Substitutions in a minibinder for an IS66 family transposase

The target is an IS66 family transposase from Bacteroidales, possibly a single domain of it, and the binder is a helical protein of 69 residues. All structures and binding changes here come from computer modelling, not from measurement.

Target sequence: MNEAKRNAQPVIDKIKEYIKSSAVVGFDESGLYCNKRLDWAWITQTVYYTLLFRADGRGSKVLADKFGDSLERMTAVTDRHSAYFALHFLNHQVCLAHLLRELQYLSELNTEQEWSGKVTCLFREAIHERNTNPNDVINKVSWIERLDNLLKQNIEGFGKKFITFKKGLVKCRDYIFNFLENPILD

Starting binder: SPEEEVARFFERNPALYADLRRAIREARAERPMDFGALLRRLEAIARRHPVFGRLSPERQHASMGYLSS

The predicted pose of the binder on its target:
Amino acid sequence: MNEAKRNAQPVIDKIKEYIKSSAVVGFDESGLYCNKRLDWAWITQTVYYTLLFRADGRGSKVLADKFGDSLERMTAVTDRHSAYFALHFLNHQVCLAHLLRELQYLSELNTEQEWSGKVTCLFREAIHERNTNPNDVINKVSWIERLDNLLKQNIEGFGKKFITFKKGLVKCRDYIFNFLENPILD
Amino acid sequence: SPEEEVARFFERNPALYADLRRAIREARAERPMDFGALLRRLEAIARRHPVFGRLSPERQHASMGYLSS
């Protein structure tokens, strides 16, 4: 391990500058308890770089303060946490891997419905379409229409977590299929 | 300083450092990229190495900077 690694701040500053110039950036956050105080761990990640840092909160100000105007040049990949949607990214994609894990949980929770499996198939078909056409601009309108048809279905009898998940999908529906229109999101 | 102590800690615990860095590299290579689970993966690795839990909270936070890459 070289000597420059022991003083991490110059490396952190350099990684931050590389992320600020990146076209696609993923964001995630998680709560930490430290001395009975709630604190927050944040990740910003690209295909080449990962920045981990601590912050006092999980609000959009954390990222606005850290990255400033560079956020407006990024395509962001995030979960459905509301703070991300208060920021002005160039483009915004909801992480499908995260959604697919939530859908798998729903399918395991209630095996007497098919709705969560149908939504899973739709998302996997969209990923397959991108994978088989990696450089194409793919029109997302028919995919959004297919999602809307699933969102119209009555799921009230399937369980409380289904209702919560569906409400979250409705709120973020415009951000689920942007990767089809933007091949850099592969 | 906490940063210098974290550097020495990872120098003395290279298997833990290698596991954490591998998780970061693997997350960057995933397609579609799964940003939503990396923090949980890192936390799970840290739990498998009890020496990490013996670090003070300040030093655990400083380890985030050290792991950035």

The starting design lies across the target's strands. Binder Phe35, Leu38, Leu39 and Leu42 cover a surface that includes target Gly26, Ile43, Gln45 and Leu52. The binder's second helix reaches the loop around target Val47, and its last helix runs beside target Thr50 to Arg54. Each candidate is made from the best design so far, the incumbent, and compared with it.

1. R28L changes binder Arg28, in the second helix, which lies against target Gln45, Val47, Tyr48 and Tyr49 and hydrogen-bonds to Thr50. How does it alter the interaction? Prediction: The interaction is greatly diminished, and the incumbent stays. The model cannot place this candidate reliably. Leucine is shorter and has no polar tip, so it probably cannot both follow the target loop and bond to Thr50.

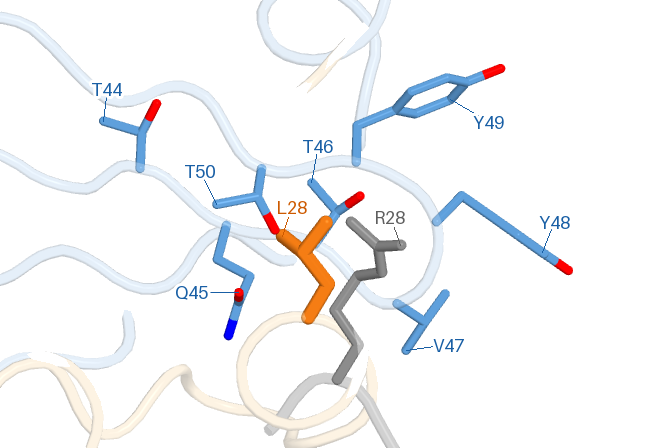
R28L overlaid on the incumbent's pose near target Gln45 to Thr50, with the old side chain gray, the new one orange and target residues blue. The close-ups each come from a single predicted structure, whose polar contacts are dashed; the description keeps to bonds found in a majority of the models.

2. R40Q changes binder Arg40, in the third helix, whose positive charge sits near that of target Arg101. Would this candidate bind less well than the incumbent? Prediction: No, about as well, and it is not kept. Gln40 only grazes Arg101. Removing the like charge brings no evident benefit, which suggests that any repulsion costs little.

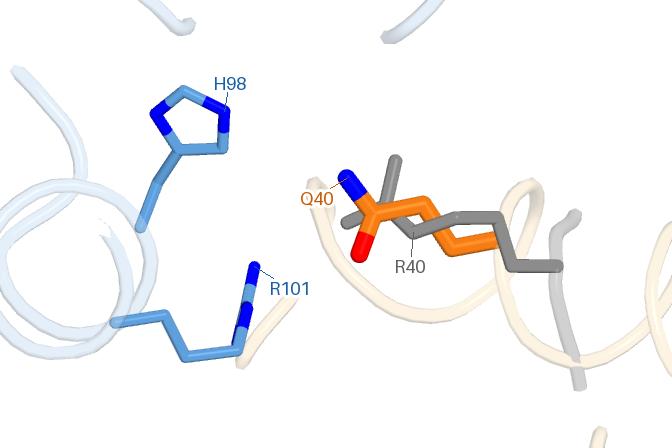
R40Q beside target His98 and Arg101.

3. G36K replaces binder Gly36, in the third helix, which makes glancing contact with target Asp28, His98 and Arg101. Would it disrupt binding? Prediction: Yes, binding is weakened, and the incumbent stays. No dependable binding arrangement emerges. Glycine has no side chain, so it may permit a close approach that lysine obstructs.

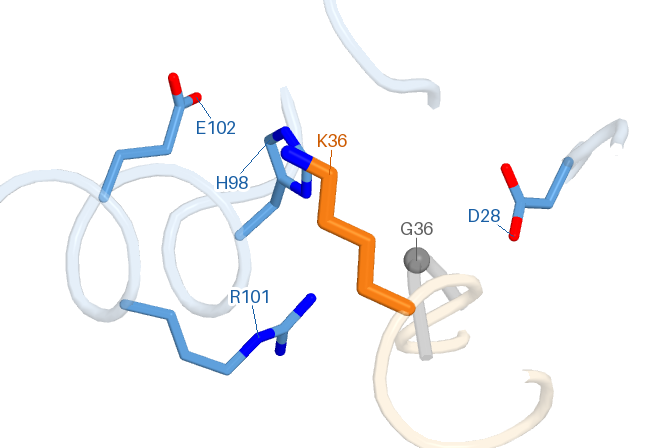
G36K overlaid on the incumbent's pose near target Asp28, His98, Arg101 and Glu102.

4. R28E+D34T changes binder Arg28, which lines the target's Val47 loop, and binder Asp34, a loop residue that touches target Ala97 and forms a salt bridge with Arg101. What happens to the interaction? Prediction: It is greatly diminished, and the pair is discarded. The candidate's placement is uncertain. Glutamate lacks arginine's reach and reverses its charge, while threonine cannot form a salt bridge. Either could be responsible, though the loss is consistent with R28L.

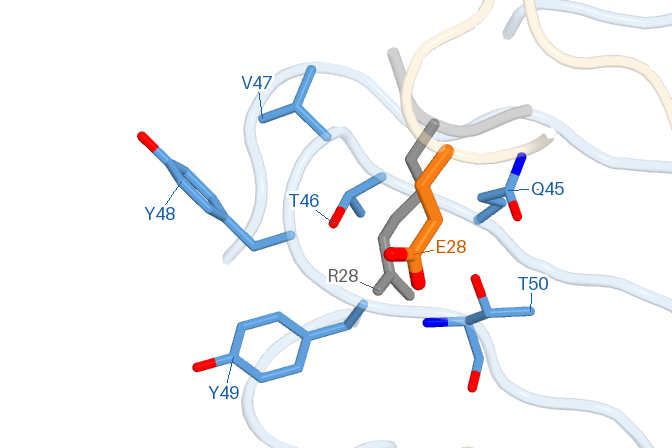
R28E overlaid on the incumbent's pose near target Gln45 to Thr50.

5. G36N puts a small, neutral amide in place of binder Gly36, close to target Asp28, His98 and Arg101. Would this candidate bind less well? Prediction: Yes, far less well, so glycine remains. The model finds no convincing fit. Since both lysine and asparagine lose ground, limited room or a backbone preference for glycine is a likelier explanation than charge alone.

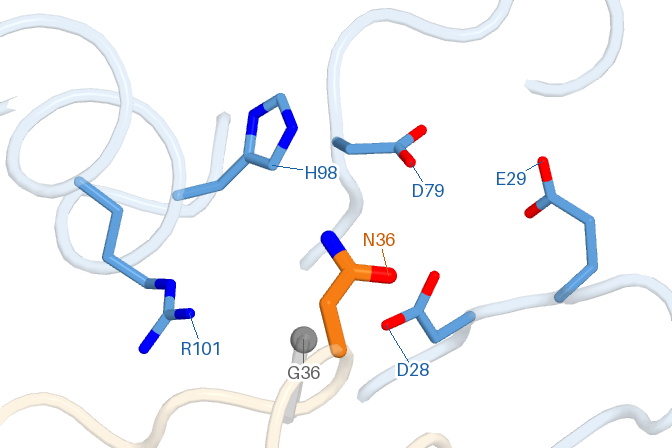
G36N with target Asp28, Glu29, Asp79, His98 and Arg101.

6. F10I changes binder Phe10, in the first helix, which has no consistent contact with the target. Would it disrupt binding? Prediction: Yes, severely, and it is not kept. The complex cannot be modelled with confidence, and interface contacts do not explain why. The aromatic ring may support the binder's own fold in a way that branched isoleucine cannot.

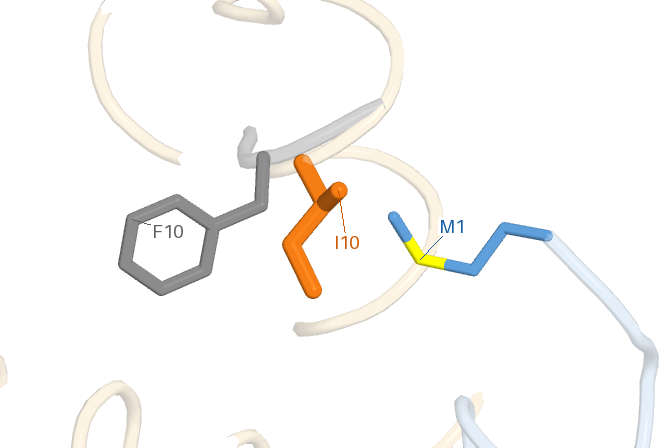
F10I overlaid on the incumbent's pose near target Met1.

7. Y17L+S68L changes binder Tyr17, a second-helix residue without lasting target contact, and binder Ser68, in the last helix, which touches target Leu51 and hydrogen-bonds to the backbone of Leu52. How is the interaction affected? Prediction: It is greatly diminished, and the incumbent stays. No trustworthy pose results. Leucine lacks serine's hydroxyl for bonding to a strand edge, but losing Tyr17 could also unsettle the binder, and the two effects cannot be separated.

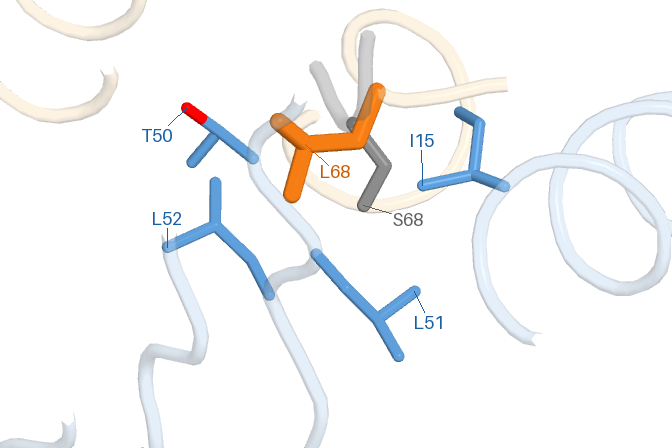
S68L overlaid on the incumbent's pose near target Ile15, Thr50, Leu51 and Leu52.

8. P57L replaces binder Pro57, which rests on target Cys34 from early in the last helix. Would this candidate bind less well? Prediction: Yes, less well, and proline stays. The model is unsure where the candidate sits. Proline's compact, rigid ring may help start the helix and position it against the target.

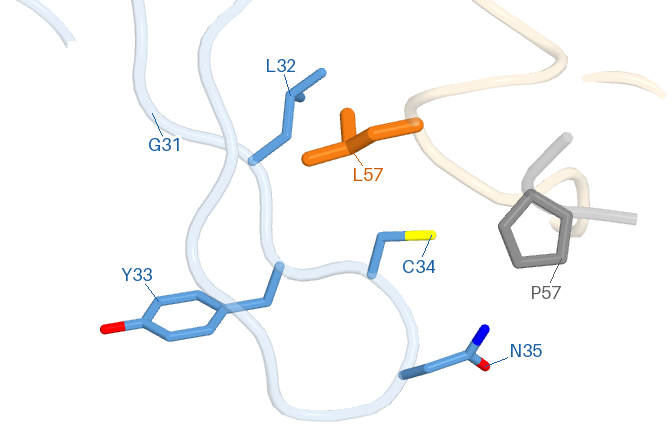
P57L overlaid on the incumbent's pose near target Gly31 to Asn35.

9. E3D shortens binder Glu3, in the first helix, which only brushes target Arg6. Would it disrupt binding? Prediction: No, binding looks undisturbed, and the incumbent stays. Asp3 makes no persistent target contact, so the original touch probably contributes little.

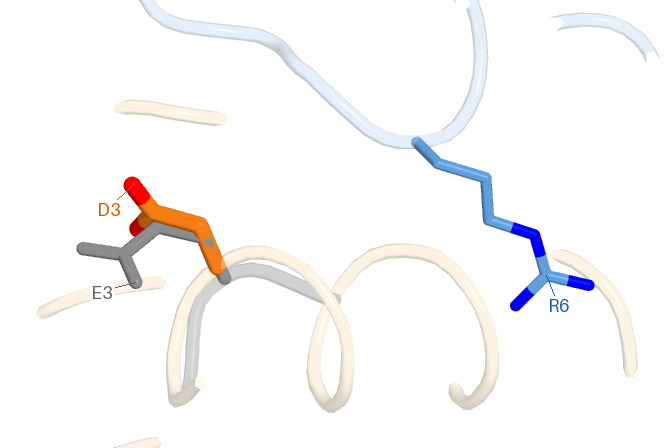
E3D near target Arg6.

10. E3L+S69L changes binder Glu3, at the fringe of target Arg6, and the terminal binder Ser69, whose backbone hydrogen-bonds to that of target Thr50. How does the pair alter the interaction? Prediction: The interaction is enhanced, and this candidate becomes the incumbent. Leu3 meets target Gln9 and Ile12, while Leu69 meets target Val11 and Ile12 in place of the backbone bond. Both ends of the binder now cover a partly hydrophobic helix face, a plausible source of the gain, though neither leucine is tested alone. Elsewhere, binder His61 gains a hydrogen bond to target Asp39, and binder Phe35 loses contact with target Val77.

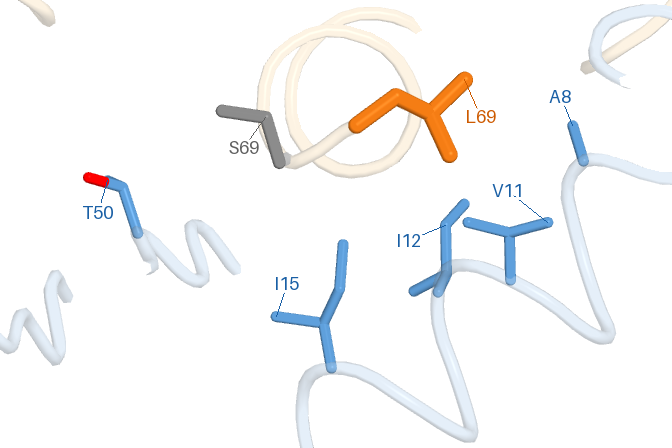
S69L with target Ala8, Val11, Ile12, Ile15 and Thr50.

11. F35Y adds a hydroxyl to binder Phe35, a loop residue now lying on target Gly26, Asp28, Ile43 and Gln45. Would this candidate bind less well? Prediction: No, it would bind better, and it becomes the incumbent. Tyr35 keeps target Gly26 and Gln45, leaves Asp28 and Ile43, and reaches Val77. No new hydrogen bond appears, so the longer aromatic side chain may simply sit better over these strands.

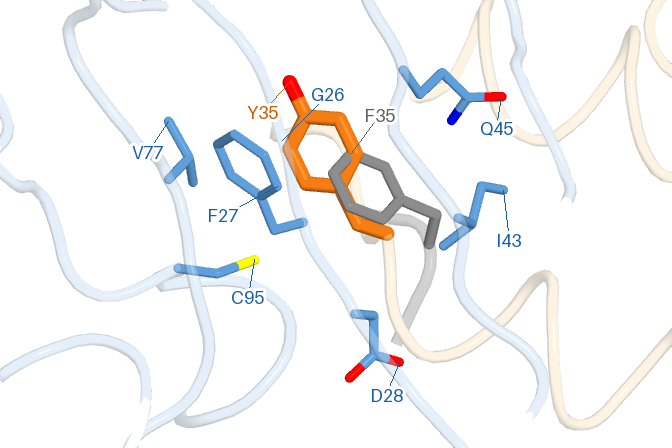
F35Y among target Gly26, Asp28, Ile43, Gln45 and Val77.

12. A46Q lengthens binder Ala46, a third-helix residue with no regular target contact. Would it disrupt binding? Prediction: No, it enhances binding and is carried forward. Gln46 hydrogen-bonds to the backbone of target Gly31 and Tyr33 and lies against Leu32. Its amide appears to satisfy backbone groups that alanine cannot reach. Binder Gly53 also gains a backbone bond with target Asn35, and binder Arg28 bonds to the backbone of target Tyr48, although a few packing contacts disappear.

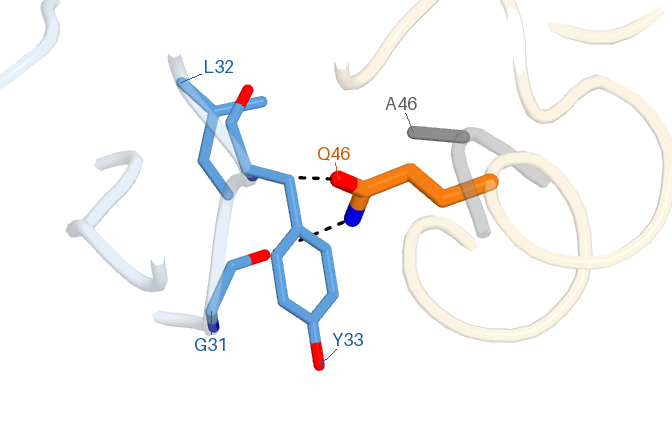
A46Q beside target Gly31, Leu32 and Tyr33, with the previous binder overlaid on the new pose.

13. L39A trims binder Leu39, in the third helix, which contacts target Asp28, Glu29, Ser30 and Ile43 and bonds to Ser30 through its backbone. What happens to the interaction? Prediction: It is enhanced, and the candidate becomes the incumbent. Ala39 retains the Asp28 contact and the bond to Ser30. A bulky hydrophobic group may suit this mostly polar patch poorly, and trimming it may let the binder settle differently. Binder Glu11 gains a salt bridge with target Lys5, and binder Ile24 regains contact with target Thr50.

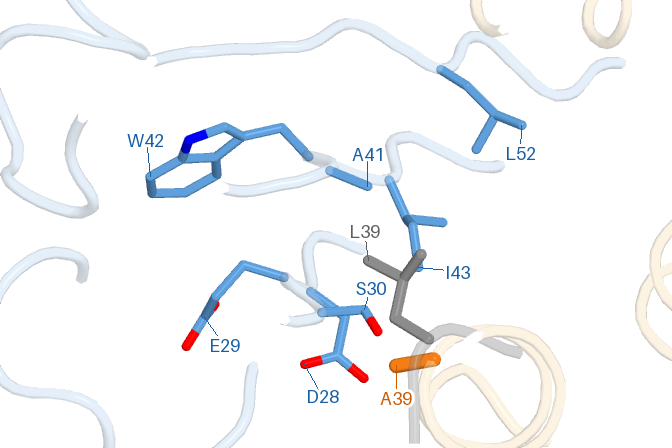
L39A with target Asp28, Glu29, Ser30, Ala41 and Ile43.

14. G53Y+M64W changes binder Gly53, in the fourth helix, which shares a backbone bond with target Asn35, and binder Met64, in the last helix, which rests on target Leu52 and Phe53. Would this candidate bind less well? Prediction: Yes, less well, and the incumbent stays. Tyr53 keeps the backbone bond and touches target Leu32 and Tyr33, while Trp64 adds target Leu32, Ala41 and Arg54. However, the Glu11 salt bridge is lost, along with the bonds from binder Ala39 to target Ser30 and from binder Gln46 to target Tyr33. One or both rings may push the binder out of position.

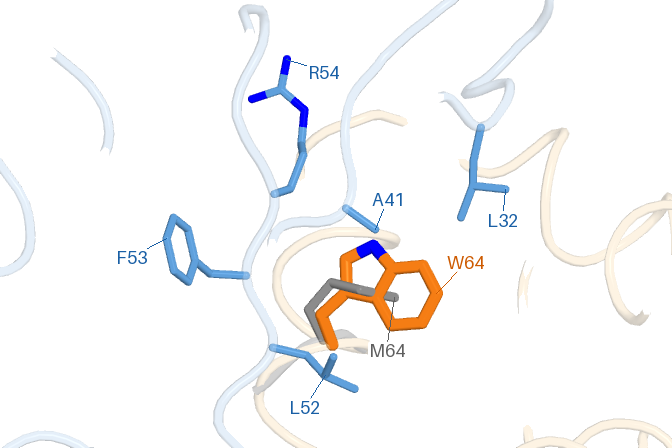
M64W with target Leu32, Ala41, Leu52, Phe53 and Arg54.

15. Q60Y changes binder Gln60, in the last helix, which hydrogen-bonds to the backbone of target Tyr33. Would it disrupt binding? Prediction: No, binding is about the same, and the incumbent stays. Tyr60 gives up that bond and lies against target Leu32, Cys34 and Arg54. Meanwhile, binder Glu43 replaces Gln46 in bonding to target Gly31. The gains and losses seem to cancel.

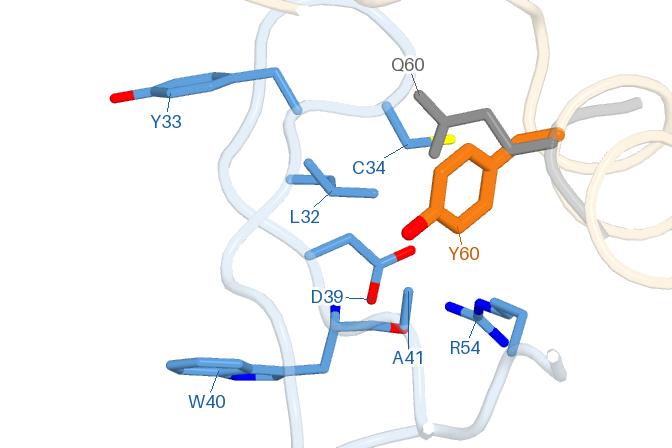
Q60Y with target Leu32, Tyr33, Cys34 and Arg54.

The best design overall is candidate 13, carrying E3L+F35Y+L39A+A46Q+S69L. Its interface is modelled with confidence, and it is predicted to bind far better than the starting design.

Final binder: SPLEEVARFFERNPALYADLRRAIREARAERPMDYGALARRLEAIQRRHPVFGRLSPERQHASMGYLSL

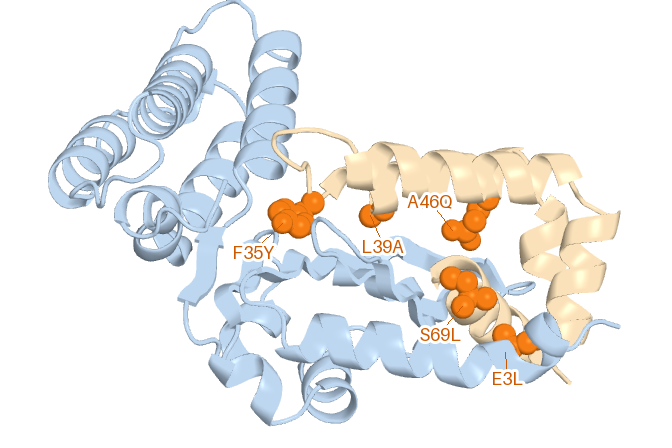
The final complex, with the target pale blue, the binder pale orange and the side chains that differ from the start shown as orange spheres.

For this target, the predictions favor a long, polar-tipped arginine at binder position 28, along target Val47 to Thr50, and tyrosine at 35, over target Gly26, Gln45 and Val77. They favor glycine at 36 and alanine at 39, both near target Asp28, and glutamine at 46 to bond with the backbone of target Gly31 and Tyr33. Leucines at 3 and 69, taken as a pair, suit the helix face around target Ile12. Binder Phe10 and Pro57 appear worth keeping, as do Asp34, Met64 and Ser68, although the evidence for those three comes only from paired substitutions. Binder positions 40 and 60 tolerate the alternatives tried. The predictions argue against shortening Arg28, adding a side chain at 36, or placing large rings at both 53 and 64, where extra packing comes with the loss of polar bonds.